# Nanobody edits against a bacterial plasmid stabilization protein

The target was a bacterial plasmid stabilization protein, possibly a single domain of it. Its binding site combined an N-terminal strand with neighbouring helices, mixing hydrophobic and charged side chains.

Target sequence: MLYKIVLTRVAEKEYGYLFKHNRPIFERVKKALHSIALDPYQGKPLKLKLKGKWSYRVGMYRIIYSIDNNILTVFILDIGHRREVYR

Starting nanobody: QVQLQESGGGLVQAGGSLRLSCAASGTDLSLNINGWYRQAPGKERELVASIASGGRTAYADSVKGRFTISRDNAKNTVYLQMNSLKPEDTAVYYCAVLQFSDGPRFSQKEYWGQGTQVTVSS

Predicted complex (target, then binder):
Amino acid sequence: MLYKIVLTRVAEKEYGYLFKHNRPIFERVKKALHSIALDPYQGKPLKLKLKGKWSYRVGMYRIIYSIDNNILTVFILDIGHRREVYR
Amino acid sequence: QVQLQESGGGLVQAGGSLRLSCAASGTDLSLNINGWYRQAPGKERELVASIASGGRTAYADSVKGRFTISRDNAKNTVYLQMNSLKPEDTAVYYCAVLQFSDGPRFSQKEYWGQGTQVTVSS
């Protein structure tokens, strides 16, 4: 199944930032989005508060997304650095 | 302008083999995702096999072990080798290319060929 990829405003902002400031990571994220479009179930299903969402790892980044099979669409919810620390 | 031309379809007996080709112009297949889809009458189009820009392949469960996708970058052509064909494989087979924009804003374009008929008789 080839899924349509739709970025949220949050995800698109990070996508643009990587394009401008970190092309090696941007290219890896682009390849990851290709993989997700072909088979979004290859990612890691998330649990608890994020149940129903998925994660795909790209080095120190992760792509968080949801899958809508009724319209064959993957919503990219966030592209974020894994070293987030909350206190 | 991206153009995709499928060839290699036809009538074949069950257990036989066919090789489909998809020649592309206007895009470099090695930089994009290439896929083969099929659509039988009254059914939805389904992904059969894909090959990523890095060469990683994936297959539908119904064709694993029987079908092989490959790409010849020098000819800008993607192939589907279909072995041990079954009547259930009867469909129109389409070549597709998924192209993502090279820019700060994400966009996605899908390009499709016109299709080639594969008919597997029992």
């Amino acid at each position: 199944m080839l899924y349509k990829i739709v970025l949220t405003r949050v995800a698109e902002k990070e996508y643009g930032y990587l394009f401008k400031h970190n092309r090696p990571i941007f290219e890896r994220v682009k390849k990851a989005l290709h993989s997700i479009a072909l088979d979004p179930y290859q990612g890691k299903p998330l649990k608890l508060k994020l149940k129903g969402k998925w994660s795909y790892r790209v080095g120190m980044y992760r792509i968080i997304y949801s899958i809508d099979n009724n319209i064959l669409t993957v919503f990219i919810l966030d592209i974020g650095h894994r070293r987030e620390v909350y206190r | 302008q991206v153009q995709l031309q499928e060839s290699g379809g036809g009538l074949v007996q069950a257990g036989g083999s066919l090789r489909l080709s998809c020649a592309a112009s206007g895009t470099d297949l090695s930089l994009n995702i290439n896929g083969w889809y099929r659509q039988a009458p009254g059914k939805e189009r389904e992904l059969v096999a894909s090959i990523a820009s890095g060469g990683r392949t994936a297959y539908a469960d119904s064709v694993k072990g029987r079908f092989t996708i490959s790409r010849d970058n020098a000819k800008n052509t993607v192939y589907l080798q279909m072995n041990s064909l079954k009547p259930e494989d009867t469909a129109v087979y389409y070549c597709a290319v998924l192209q993502f924009s090279d820019g700060p804003r994400f966009s996605q374009k899908e390009y499709w060929g016109q299709g080639t008929q594969v008919t597997v008789s029992s």

Residues are numbered sequentially along each chain, not by an antibody scheme. All structures and effects on binding came from computer modelling, not measurement. Each trial edited the nanobody and was compared with the parent sequence, the best design up to that point.

## Trial 1: L98P and G103W

In CDR3, L98 packed on target L2, while G103 only grazed target Y15, F19 and F26. Together, the edits were predicted to destabilize the complex severely. No reliable binding arrangement emerged. Proline restricts the backbone and tryptophan needs far more room than glycine, so either could have disrupted the loop.

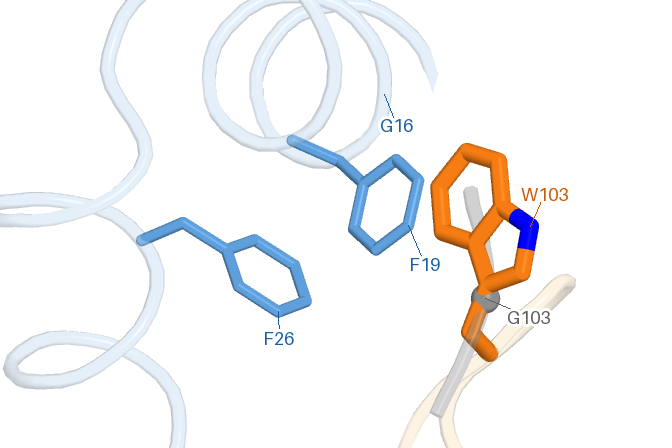
G103W near target G16, F19 and F26, with the old side chain in gray, the new one in orange and target residues in blue. These views use one predicted model apiece and draw its polar contacts as dashes; some don't hold up in repeat predictions, and the text doesn't count them.

## Trial 2: Q108F

Q108 in CDR3 lay against target K4 and I5 and hydrogen-bonded to the I5 backbone. Computed binding hardly moved. The phenylalanine found no lasting contact, while binder A52 gained packing on target L38, possibly offsetting the loss.

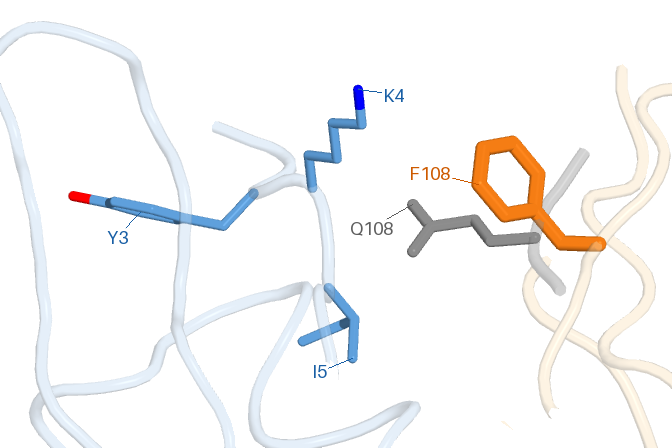
Q108F beside target Y3, K4 and I5.

## Trial 3: I33V

The binder's I33, in CDR1, rested on target H34. Shortening it left computed binding about level. Valine touched both H34 and target L38, suggesting that either branched hydrophobic residue suited this spot.

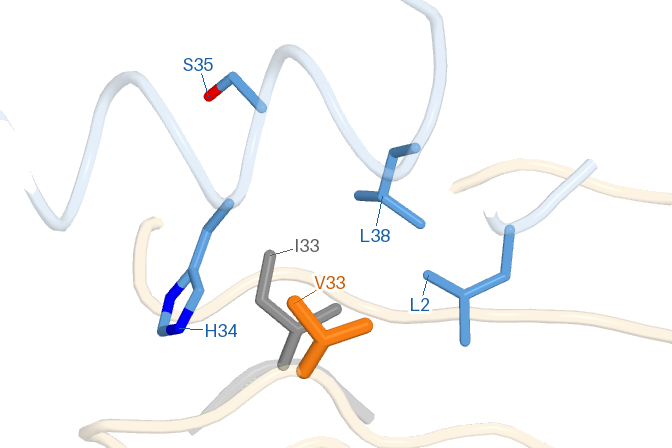
I33V with target L2, H34, S35 and L38.

## Trial 4: F106H

F106 in CDR3 packed among target I5, L7, Y15 and L33. The edit was predicted to leave stability essentially unchanged. Histidine lost L33 but kept the others and hydrogen-bonded to the I5 backbone, which may have compensated for burying a more polar ring.

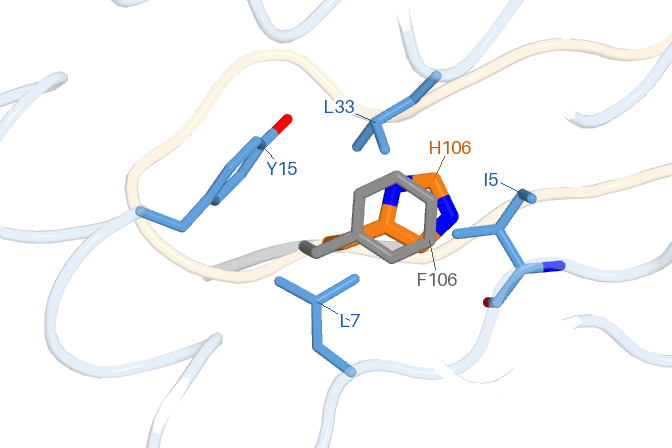
F106H among target I5, L7, Y15 and L33.

## Trial 5: R56Y

R56 in CDR2 had no persistent contact with the target. With tyrosine there, computed binding went up, and R56Y entered the parent sequence. The new residue packed on target L38, D39 and Q42 and hydrogen-bonded to D39. A ring with a polar tip probably suited this patch, where a leucine adjoins polar side chains.

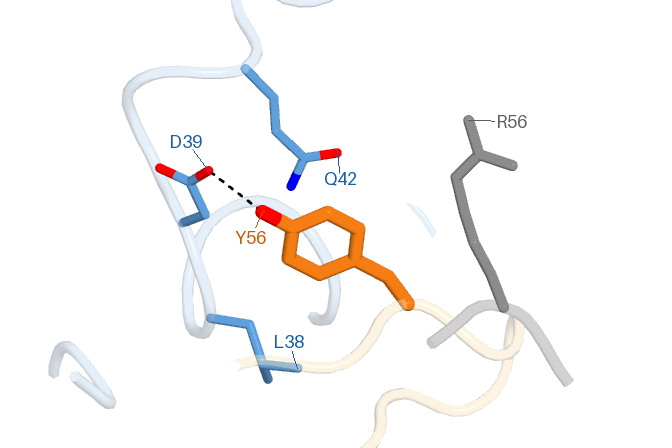
R56Y facing target L38, D39 and Q42.

## Trial 6: S50N

S50 in CDR2 sat against target L38. The edit made no real difference to computed binding. Asparagine kept that contact without adding a hydrogen bond, as might be expected opposite a leucine, and framework L47 lost its packing on target L2.

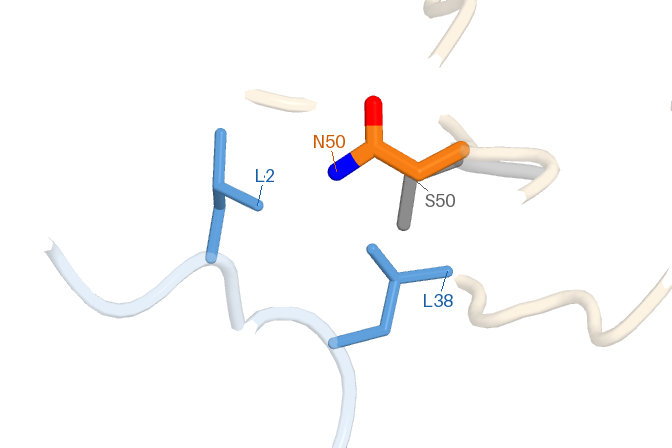
S50N near target L2 and L38.

## Trial 7: Y56W

Y56 packed on target L38, D39 and Q42, with its hydrogen bond to D39. Tryptophan was predicted to destabilize the complex, so tyrosine stayed. The larger ring merely brushed L38 and lost the other contacts. Tyrosine's shape and hydroxyl apparently mattered more than aromatic character alone.

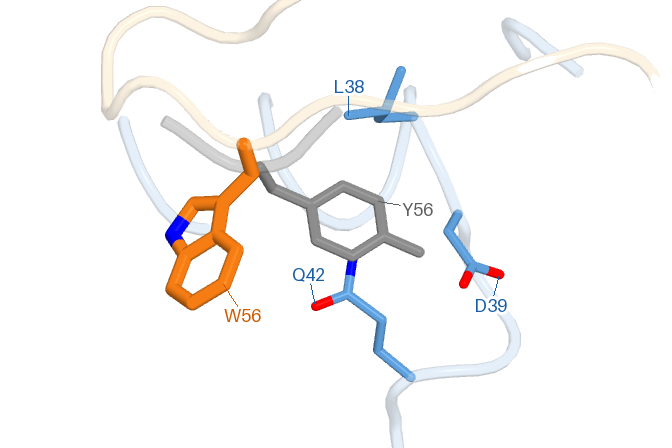
Y56W beside target L38, D39 and Q42.

## Trial 8: F106V

F106 contacted target I5, L7, Y15 and L33, and in this parent sequence its backbone hydrogen-bonded to target E12. Computed binding went down. Valine retained only L7 and Y15, and the backbone of binder S101 lost a hydrogen bond to Y15. The side chain was probably too short to span the hydrophobic patch.

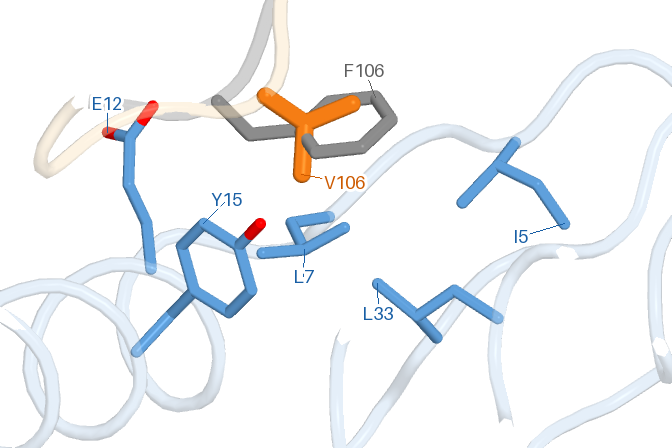
F106V with target I5, L7, E12, Y15 and L33.

## Trial 9: L31H

L31 in CDR1 made only glancing contact with target H34. Computed binding held steady. Histidine was just as distant, consistent with a position on the fringe of the interface.

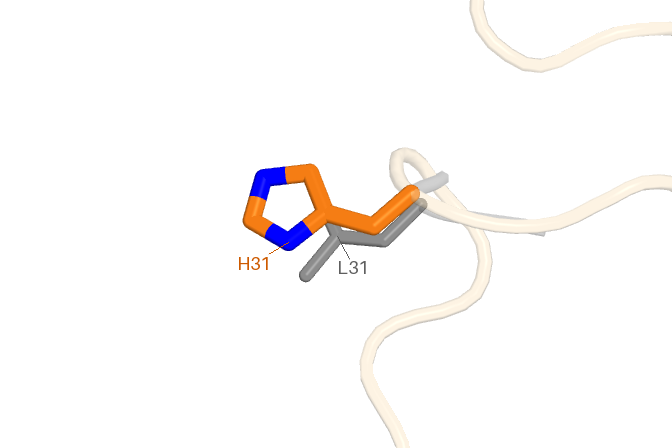
L31H, with no target residue near enough to be drawn.

## Trial 10: F106L

F106 still packed on target I5, L7, Y15 and L33, with its backbone bonded to E12. Leucine was predicted to stabilize the complex and was carried forward. It kept I5, L7 and Y15 but lost L33, the E12 bond and binder S101's bond to Y15, so the contacts did not explain the gain. Leucine may have fitted more comfortably than a flat ring while reaching I5, which valine had missed.

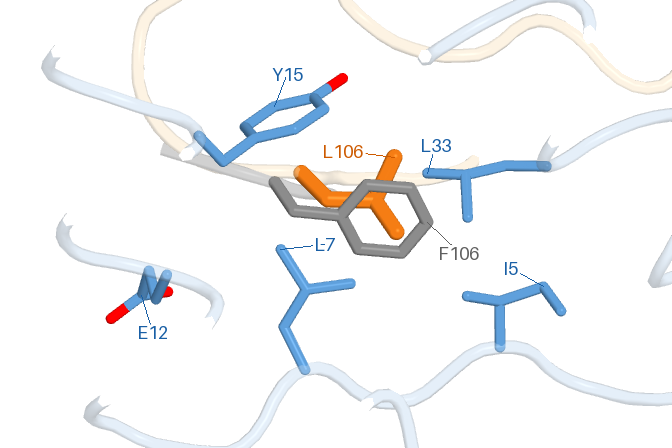
F106L among target I5, L7, E12, Y15 and L33.

## Trial 11: L31Q and S101P

Binder L31 skimmed target H34, and S101 in CDR3 lightly touched target Y15 and K30. The pair sent computed binding down. Q31 remained peripheral, P101 had no stable contact, and binder F100 lost target L33, although binder D102 gained a salt bridge to K30. Proline may have distorted CDR3, but neither edit was tested alone.

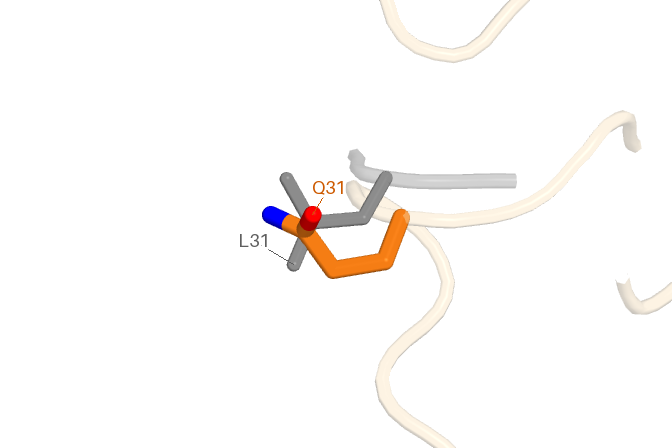
L31Q, with no target residue close enough to appear.

## Trial 12: P104Y

P104 in CDR3 packed on target F19 and shared a backbone-to-backbone hydrogen bond with target G16. Computed binding fell sharply. Tyrosine packed on G16, F19 and K20, but the backbone bond disappeared. Proline's rigid ring had probably held the loop in a shape that fitted this helix.

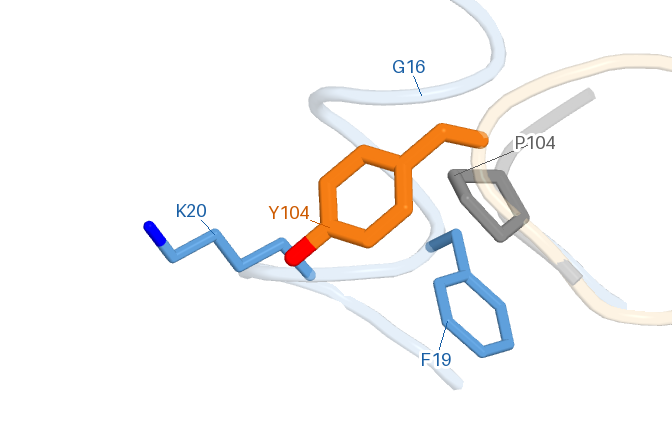
P104Y against target G16, F19 and K20.

## Trial 13: R105S

R105 in CDR3 packed on target E12 and formed a salt bridge with it. The predicted stability of the complex barely changed. Serine hydrogen-bonded to E12 instead, suggesting that the positive charge was dispensable.

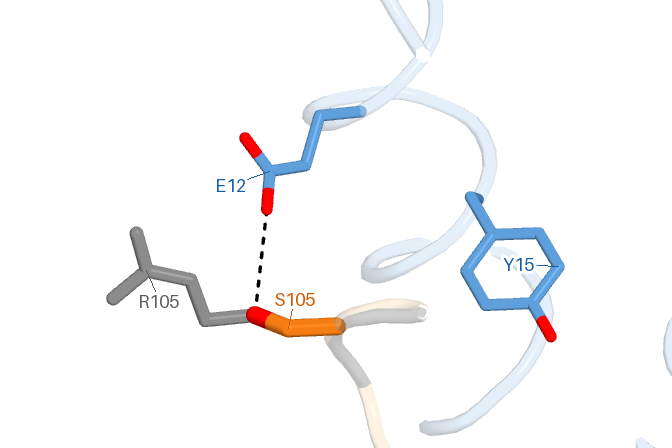
R105S near target E12 and Y15.

## Trial 14: R105Y

Tyrosine replaced the same arginine, the salt-bridge partner of target E12. Computed binding stayed about where it was. The ring simply packed on E12, so this position seemed to accept quite different chemistries.

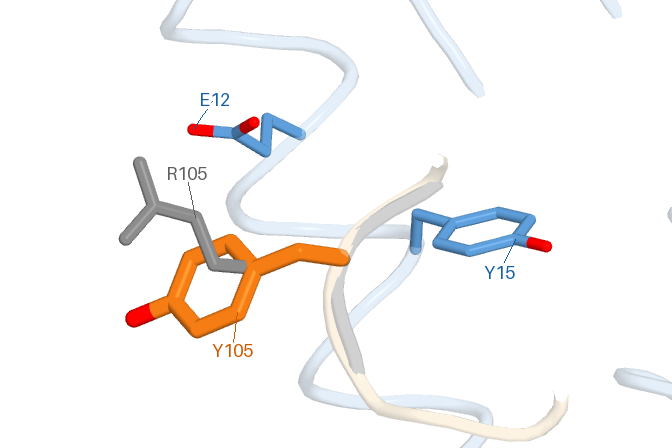
R105Y beside target E12 and Y15.

## Trial 15: P104E

This edit replaced the proline that rested on target F19 and bonded through its backbone to target G16. It was predicted to destabilize the complex greatly. Glutamate packed on F19 and K20 and formed a salt bridge with K20, while binder D102 paired with target K30. As with tyrosine, the G16 bond was lost, suggesting that loop geometry outweighed added contacts.

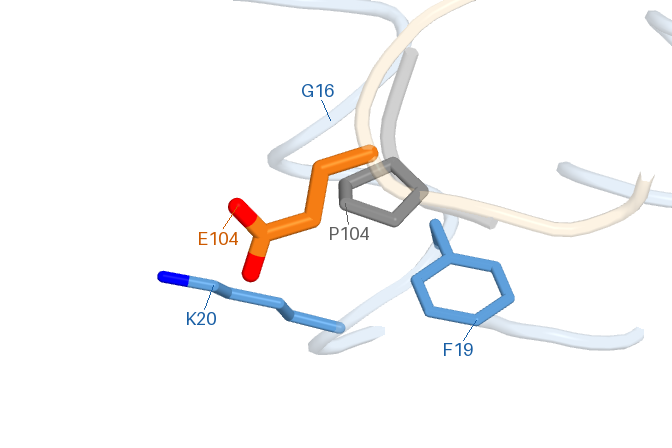
P104E facing target G16, F19 and K20.

## Trial 16: L98N and F100W

In CDR3, L98 now only grazed target L2, and F100 packed on target L33 and H34. Computed binding rose, and both edits joined the parent sequence. N98 stayed marginal, whereas W100 kept those contacts and also reached target I5 and K30. The larger ring plausibly filled the space between strand and helix, though its contribution was not separated from that of L98N.

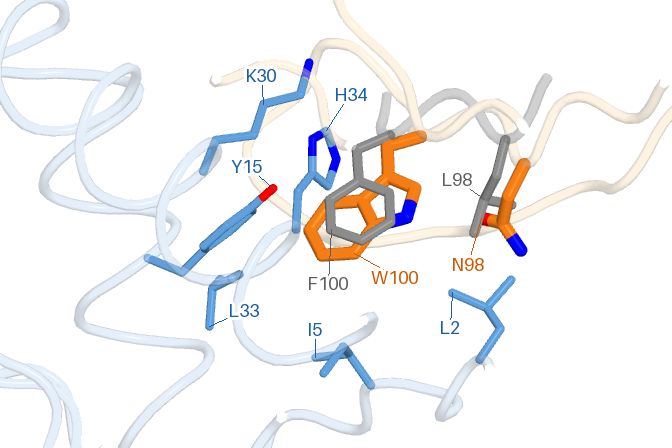
F100W and L98N with target L2, I5, Y15, K30, L33 and H34.

## Trial 17: L106F

L106 packed on target I5, L7 and Y15. Restoring phenylalanine brought computed binding down, so leucine remained. The ring touched the same residues, leaving the difference unexplained by contacts, but the preference for leucine held with N98 and W100 present.

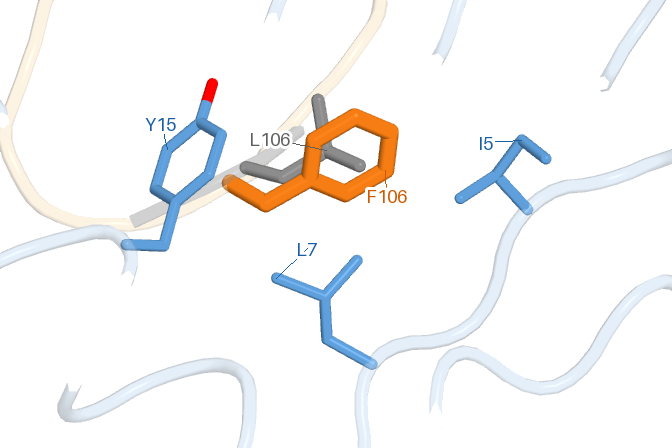
L106F among target I5, L7 and Y15.

## Trial 18: E110Y

E110 in CDR3 hardly reached target L2. The edit was predicted to be roughly neutral and was not kept. Tyrosine did pack on L2, but extra contact with this terminal loop apparently added little.

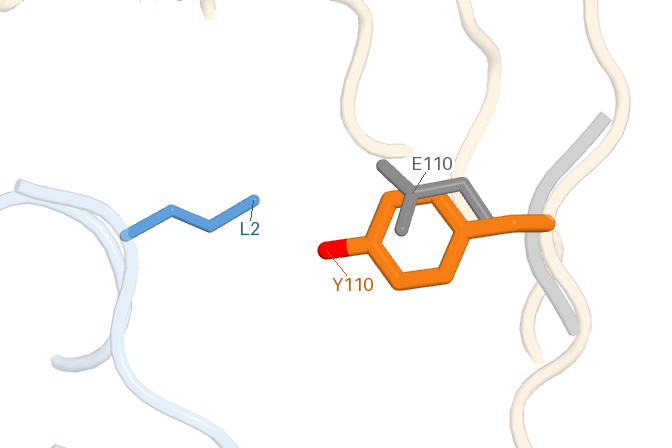
E110Y next to target L2.

## The resulting design

The best design came from trial 16 and carried R56Y, L98N, F100W and F106L. Its computed binding was far above that of the starting nanobody, and its interface was modelled with confidence.

Final sequence: QVQLQESGGGLVQAGGSLRLSCAASGTDLSLNINGWYRQAPGKERELVASIASGGYTAYADSVKGRFTISRDNAKNTVYLQMNSLKPEDTAVYYCAVNQWSDGPRLSQKEYWGQGTQVTVSS

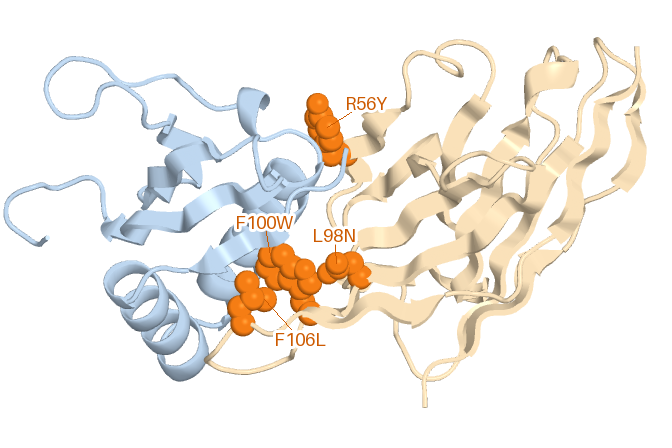
The whole final complex, with the target in pale blue, the binder in pale orange and side chains that differ from the start as orange spheres.

## What this target wants from a binder

The predictions favored an interface carried by CDR3 and supported by CDR2. Binder position 106 did best with leucine, a medium-sized aliphatic residue spanning target I5, L7 and Y15. Position 104 needed proline, against target F19, and position 56 favored tyrosine, covering target L38 and bonding to D39. Tryptophan at 100, contacting target I5, K30, L33 and H34, was favored together with asparagine at 98.

Single edits at binder positions 31, 33, 50, 105, 108 and 110 left computed binding much the same. The predictions argued against valine at 106, tryptophan at 56 and trading P104 for more packing or a salt bridge. L98P with G103W, and L31Q with S101P, were also disfavored as pairs, so edits that could reshape the CDR3 backbone deserve particular caution.